# Tuning a minibinder for a Rehaibacterium terrae protein

The target is a protein from Rehaibacterium terrae annotated as required for attachment to host cells, or possibly one domain of it. The binding site is mostly helical, with a neighboring loop and strand, and mixes charged and nonpolar side chains.

Target sequence: MKRTWILVANRTHARLFMGCEGDDAVAELDAFVNPGAAQMPCPRHAPGTVHPQTEARFARRFALMLDAVLDQGRVERRYDRLLLAAPTPFLDVLRDSLSTPVRRKLVGECDSDLITLTPPEIAARLCPRLKAIA

Starting binder, 91 residues: MKLIKKLIEKFKSNMNEESKKQLEEREEKAKDDPAAKSFVLTQQAMAAVLASFFFVVSDEKLKKILKLLRDLKKTGDFEEFEEKLKEILKE

The predicted pose of the binder on its target:
């Protein structure tokens, strides 16, 4: 009955899933890369001197991009509940960047970088949390 | 489509060799399929627009551009996309 979106993210990547209510499975809906993560791997122009304020700005802008995705899904009535999985400090940035209507859908958080997990592994980690939420 | 083509050319000129090679492979695979060519072009346009504006425009303009990119992905209408993008950039 209730449709749950699960956003798995870190500062550079995000993956969006639909959680299944009955069979503890997740289905991947989409994936995103932070535009700031795309860099030219040129030895003469190595990006090793990124200022901390620039890195924070990249993270905040990526969080705004992710909010836009979640807000569009909300407007289109594609989900009823939202679960976030991301490592701190990016989890805090992401949560704080959510618009009020999207934040109202948030039912839980997981402070872990799950980006490299397979859908069955994500389901195993997160579906028990979804069942615990009434 | 003059603006979008210019942005794509600039984006390509800044790509590293590995990324250029991957793009050439995608273009080669799509060369005989008009739908695949349109899909590849749409992906290039989205990447180029993000590369140009993602970090330089206001939060409000960014939100509008992101909505426009989703519309482009859905419809493939580059003429409407370019017109609306120009309007946003004027604001």
């Amino acid at each position: 009955m209730k449709r749950t979106w699960i956003l798995v993210a870190n500062r550079t990547h995000a993956r969006l899933f639909m959680g299944c209510e009955g069979d503890d499975a997740v289905a991947e809906l989409d994936a995103f890369v932070n535009p700031g993560a795309a860099q030219m791997p040129c030895p003469r122009h190595a990006p090793g001197t990124v200022h901390p304020q620039t890195e924070a700005r990249f993270a905040r802008r990526f969080a705004l991009m992710l909010d836009a995705v979640l807000d569009q899904g909300r407007v289109e009535r594609r989900y009823d509940r939202l679960l976030l999985a991301a490592p701190t400090p990016f989890l805090d940035v992401l949560r704080d960047s959510l618009s009020t209507p999207v934040r109202r859908k948030l039912v839980g958080e997981c402070d872990s970088d799950l980006i490299t997990l397979t859908p069955p592994e994500i389901a195993a980690r997160l579906c028990p949390r979804l069942k615990a939420i009434a | 489509m003059k603006l979008i083509k210019k942005l794509i050319e600039k984006f390509k000129s800044n790509m590293n060799e590995e990324s250029k090679k991957q793009l050439e492979e995608r273009e080669e695979k799509a060369k005989d399929d008009p739908a695949a060519k349109s899909f590849v072009l749409t992906q290039q346009a989205m990447a180029a627009v993000l590369a140009s504006f993602f970090f330089v425009v206001s939060d409000e303009k960014l939100k509008k551009i992101l909505k426009l990119l989703r519309d482009l992905k859905k419809t493939g209408d580059f003429e409407e996309f370019e017109e609306k993008l120009k309007e946003i950039l004027k604001e």

All structures here are computed, so every effect on binding is a prediction rather than a measurement. Each mutation is made in the binder and judged against the parent sequence, the best design up to that point.

1. What happens when Leu50 changes to Val? The mutant is predicted to bind worse. This position in the binder's third helix rests against the target's Pro35, and valine still reaches it. Elsewhere, binder Lys63 picks up target Leu64, while binder Phe55 loses target Arg61. The shorter side chain may cover the proline less well, though the contacts do not settle the cause.

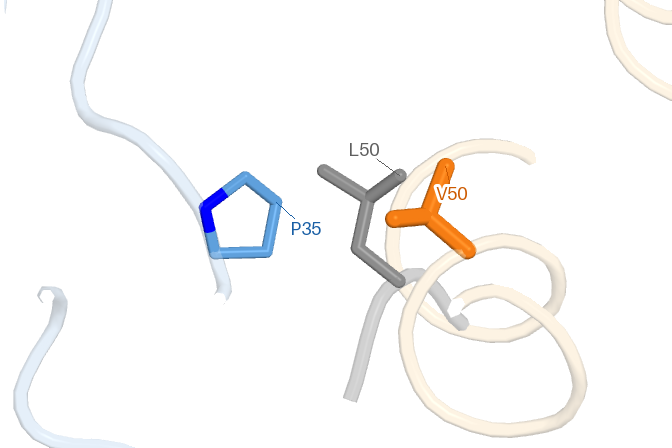
Leu50 to Val beside target Pro35, with the old side chain in gray, the new one in orange and target residues in blue. The close-ups each come from a single predicted structure, whose polar contacts are dashed; the discussion ignores those that don't recur across predictions.

2. How does Phe54 to Lys fare? It is predicted to be highly deleterious. Phe54 lies in the binder loop between the third and fourth helices. It nestles against the target's Pro35, Arg61 and Met65, and forms a backbone hydrogen bond with Arg61. With lysine, no reliable binding arrangement emerges. A flexible, positive side chain is probably a poor substitute for a ring on this largely greasy patch beside an arginine.

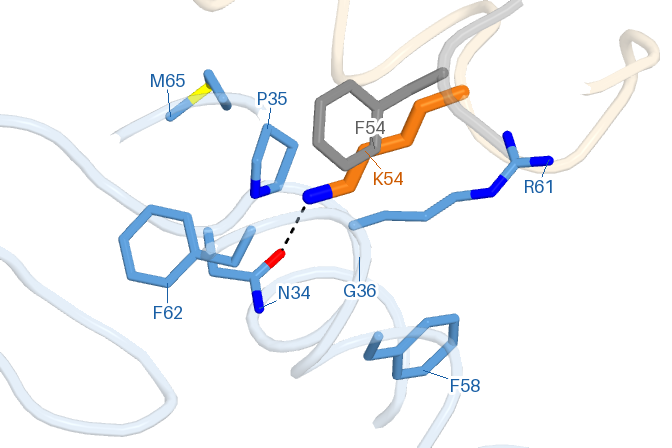
Phe54 to Lys near target Pro35, Arg61 and Met65.

3. What about the next loop residue, Phe55 to Trp? This mutation is predicted to be harmful. Phenylalanine touches the target's Pro35, Gly36, Phe58 and Arg61. Tryptophan keeps Phe58 and a backbone hydrogen bond with Arg57, but trades the others for Met40, Pro41, Thr54 and packing on Arg57. Binder Phe54 also gains target Gly36, and binder Arg70 packs against target Ala68 and hydrogen bonds to its backbone. The larger ring seems to settle in a different spot, and the new contacts apparently fail to compensate.

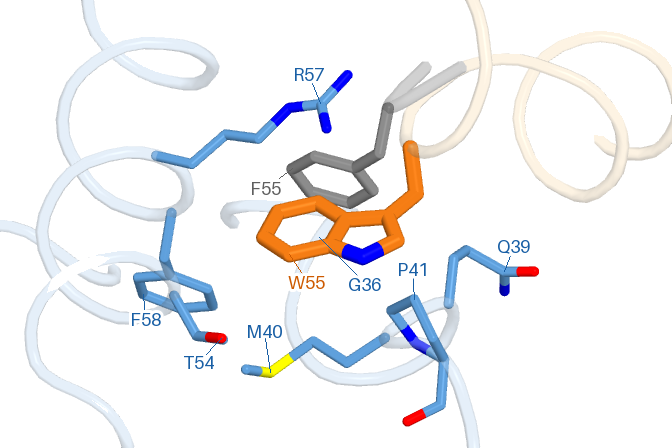
Phe55 to Trp among target Met40, Pro41, Thr54, Arg57 and Phe58.

4. What is the effect of Asp59 to Ser? The mutant is far inferior by the score. Asp59, in the binder's fourth helix, forms salt bridges with the target's Arg60 and Arg61 and leans on Leu64. The serine version cannot be placed on the target with confidence. A neutral hydroxyl cannot balance those arginines as a carboxylate does, which likely explains the drop.

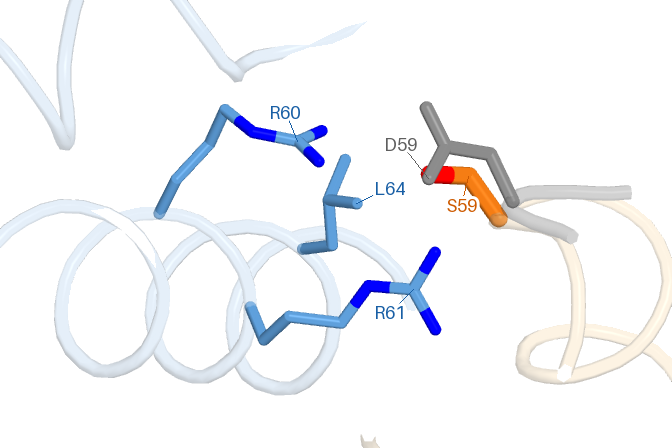
Asp59 to Ser, overlaid on the parent's pose, with target Arg60, Arg61 and Leu64.

5. How does the binder respond to Leu50 to Trp? It is predicted to bind much worse. Where leucine sat against target Pro35, the bulky indole leaves the whole pose uncertain. Since valine also falls short, this spot appears to suit a side chain of about leucine's size and shape.

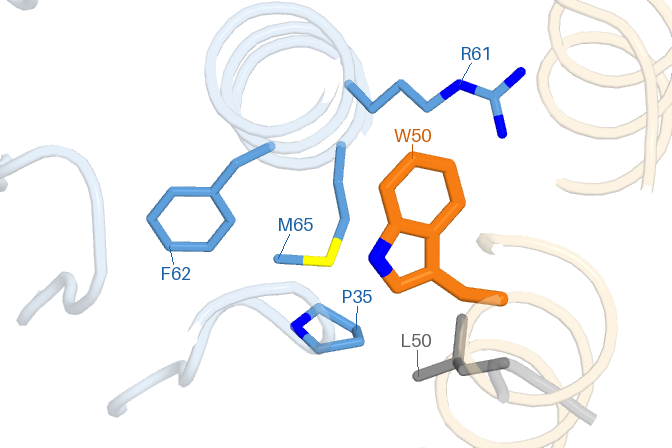
Leu50 to Trp near target Pro35, Arg61, Phe62 and Met65.

6. What does Phe54 to Val do? The change is predicted to be very harmful. The parent's packing on target Pro35, Arg61 and Met65 gives way to a complex with no dependable pose. Valine is nonpolar, so greasiness alone does not seem sufficient. It probably lacks the reach to span this patch.

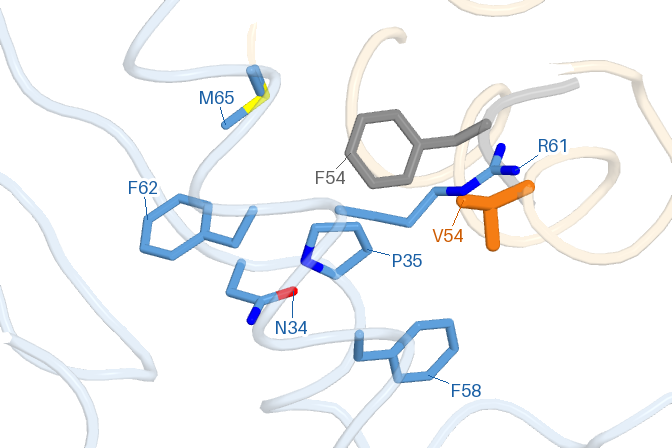
Phe54 to Val beside target Pro35, Arg61 and Met65.

7. How does Leu62 to Val compare with its parent? It is inferior by the score. Both side chains pack against the target's Arg61 from the binder's fourth helix, so the contacts offer no clear explanation. Leucine may shield more of the arginine's hydrocarbon stem, and it generally suits helices better.

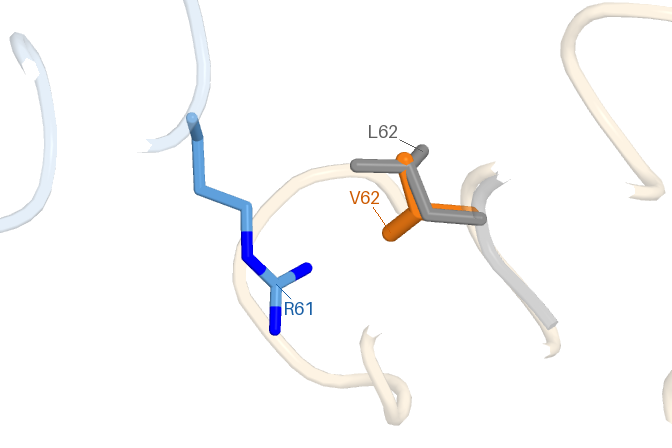
Leu62 to Val next to target Arg61.

8. What comes of Phe54 to Ala? This mutant is predicted to bind far worse, and its position on the target is unresolved. Alanine keeps the backbone atoms that could hydrogen bond with target Arg61, but removes the ring that covered Pro35 and Met65. That suggests the side chain itself helps hold the loop in place.

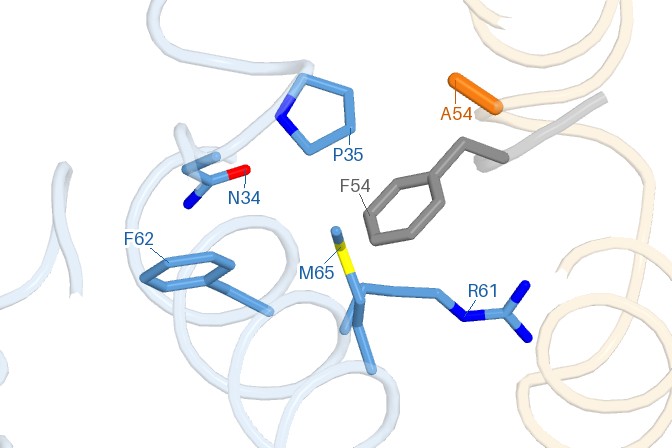
Phe54 to Ala, overlaid on the parent's pose, near target Pro35, Arg61 and Met65.

9. What happens with Asp59 to Thr? The mutation is predicted to be deleterious. The salt bridges to target Arg60 and Arg61 disappear, and threonine only grazes Arg61 and Leu64. Binder Phe55 also slips off target Pro35. The cost is smaller than with serine, but again points to the missing negative charge.

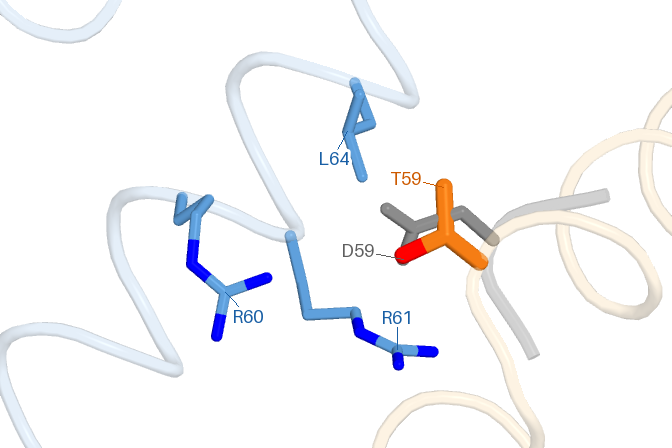
Asp59 to Thr facing target Arg60, Arg61 and Leu64.

10. And Asp59 to Trp? It is predicted to be severely harmful. Aromatic rings can stack against arginines, yet here no convincing complex replaces the one with salt bridges to target Arg60 and Arg61. Lost charge is the likely cause, perhaps compounded by bulk.

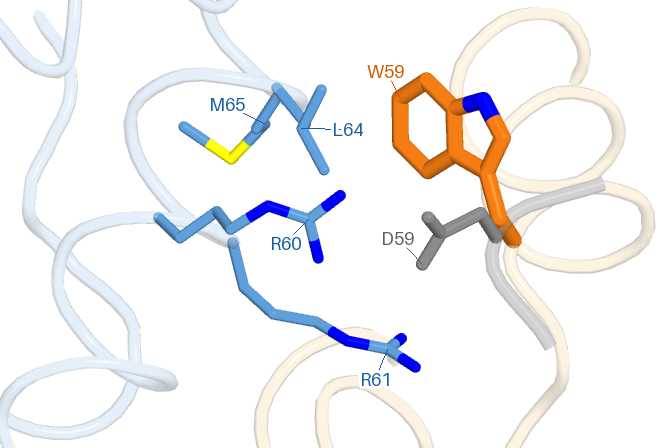
Asp59 to Trp near target Arg60, Arg61, Leu64 and Met65.

11. What difference does Ser13 to Asp make? The change is predicted to be neutral. The residue sits in the binder's first helix and makes no consistent contact with the target in either form, so the added charge presumably has nothing there to act on. The parent sequence stays as it is.

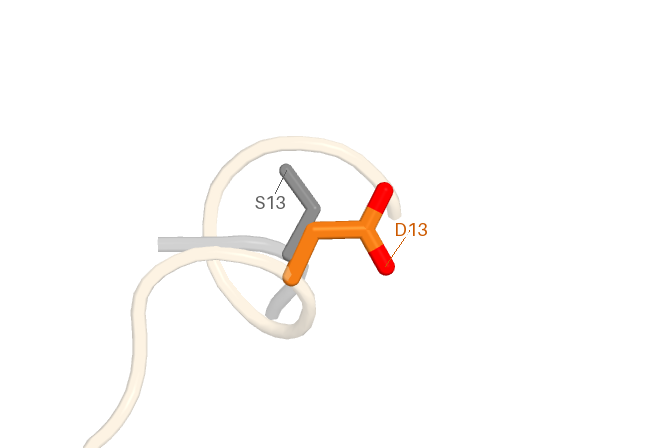
Ser13 to Asp, with no target residue close enough to draw.

12. How does Leu66 to Phe turn out? The mutant is predicted to bind worse. In the fourth helix, phenylalanine meets the target's Met65 just as leucine does. Back in the loop, however, binder Phe55 leaves target Pro35 and Arg61 and picks up Gln39. The extra bulk may nudge the binder out of its fit.

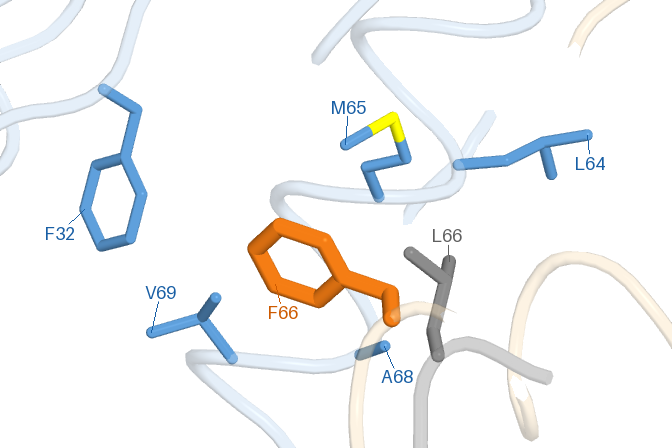
Leu66 to Phe near target Leu64, Met65, Ala68 and Val69.

13. What does Asp59 to Tyr bring? It is much inferior by the score, with no trustworthy docked structure. Tyrosine offers a ring and a hydroxyl, but no charge for target Arg60 and Arg61. Small and large neutral residues both lose to aspartate, which supports charge pairing as this position's job.

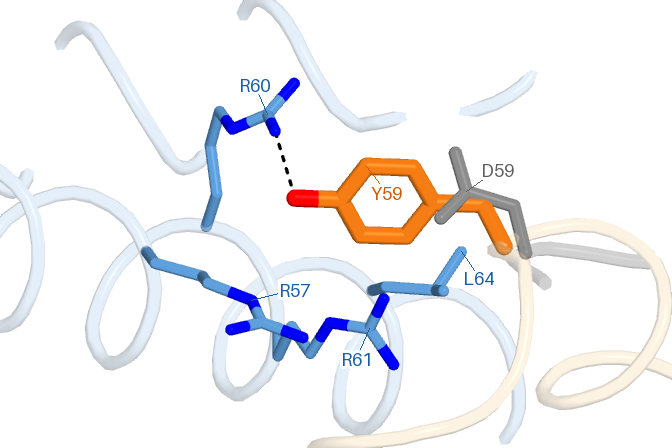
Asp59 to Tyr beside target Arg57, Arg60, Arg61 and Leu64.

14. What is the result of Arg70 to Met? The mutation is predicted to be beneficial. Arginine, further along the fourth helix, lies against the target's Gln72. Methionine keeps that contact and adds Ala68. An uncharged, flexible chain plausibly suits the alanine's nonpolar surface, and it removes a positive charge facing an arginine-rich site. This mutant becomes the parent sequence.

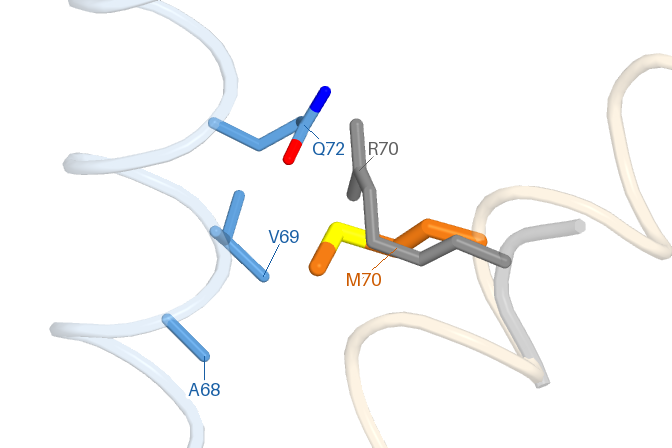
Arg70 to Met with target Ala68, Val69 and Gln72.

15. With Met70 in place, how does Phe54 to Leu do? It is predicted to be strongly deleterious. In this parent, the ring touches the target's Pro35, Arg61, Phe62 and Met65. Leucine retains only the backbone hydrogen bond with Arg61, and binder Met70 loses target Ala68. Even a sizable aliphatic group seems unable to stand in for the flat aromatic ring.

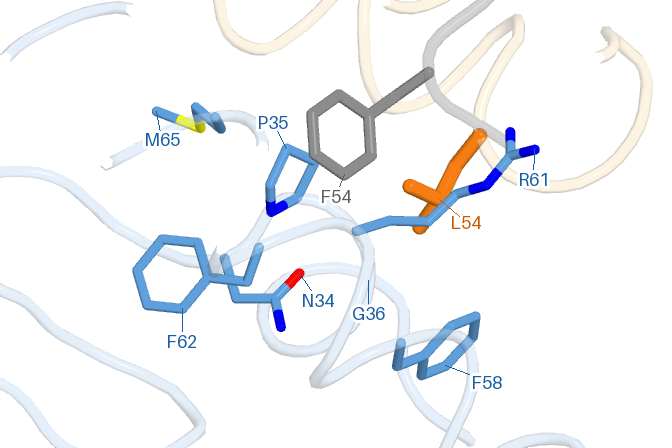
Phe54 to Leu among target Pro35, Arg61, Phe62 and Met65.

16. What about Leu66 to Val in the same parent? The mutant is predicted to bind better. Valine keeps leucine's contacts with target Met65 and Ala68. Binder Lys63 and Lys67 now reach Ala68 too, and Lys67 also meets target Asp71. In exchange, binder Met70 leaves target Ala68 and Gln72, and binder Phe55 loses target Arg61. A smaller residue may let the helix settle more closely, consistent with phenylalanine's poorer showing. The mutation is kept.

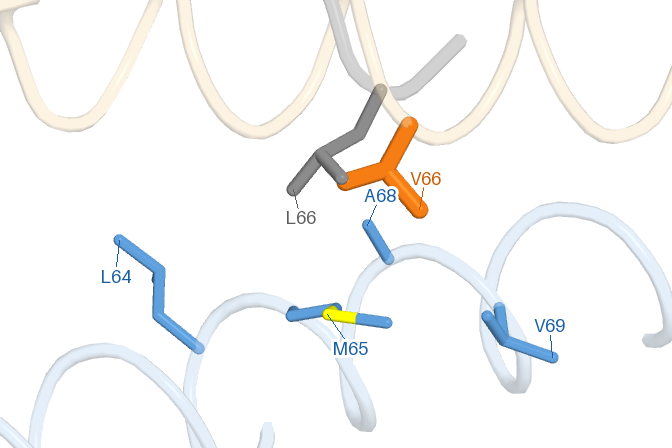
Leu66 to Val near target Leu64, Met65, Ala68 and Val69.

The best design carries Arg70 to Met and Leu66 to Val. It is predicted to bind much better than the starting binder, with a confidently modeled interface.

Final sequence: MKLIKKLIEKFKSNMNEESKKQLEEREEKAKDDPAAKSFVLTQQAMAAVLASFFFVVSDEKLKKIVKLLMDLKKTGDFEEFEEKLKEILKE

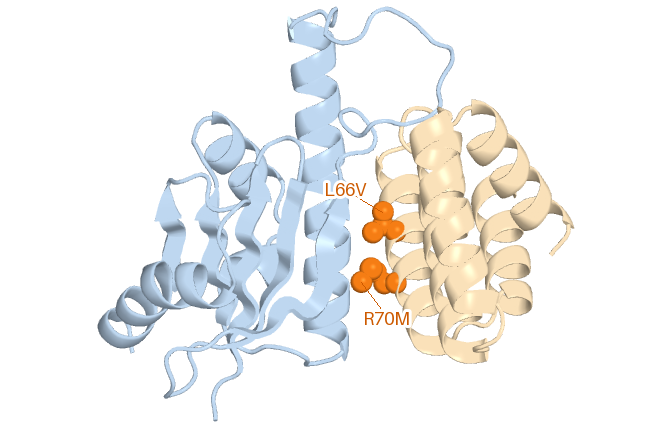
The final complex, with the target in pale blue, the binder in pale orange and the mutated side chains as orange spheres.

So what does this target want? The predictions favor an aromatic anchor at binder position 54, where phenylalanine covers the target's Pro35, Arg61, Phe62 and Met65. They also favor a negative charge at 59, where aspartate pairs with target Arg60 and Arg61. Around these anchors, binder Leu50 and Phe55 flank target Pro35, and binder Leu62 supports target Arg61.

Further along the binder's fourth helix, the preference is for a compact nonpolar residue at 66 and methionine over arginine at 70. In the final model, Met70 rests on target Phe32 and Val69. Binder Lys67, Lys73 and Lys74 form salt bridges with target Asp71, Asp30 and Glu76, respectively, although those lysines are untested by mutation.

The predictions argue against removing the ring at binder position 54, neutralizing 59, shortening the leucines at 50 and 62, or putting larger aromatics at 50, 55 and 66.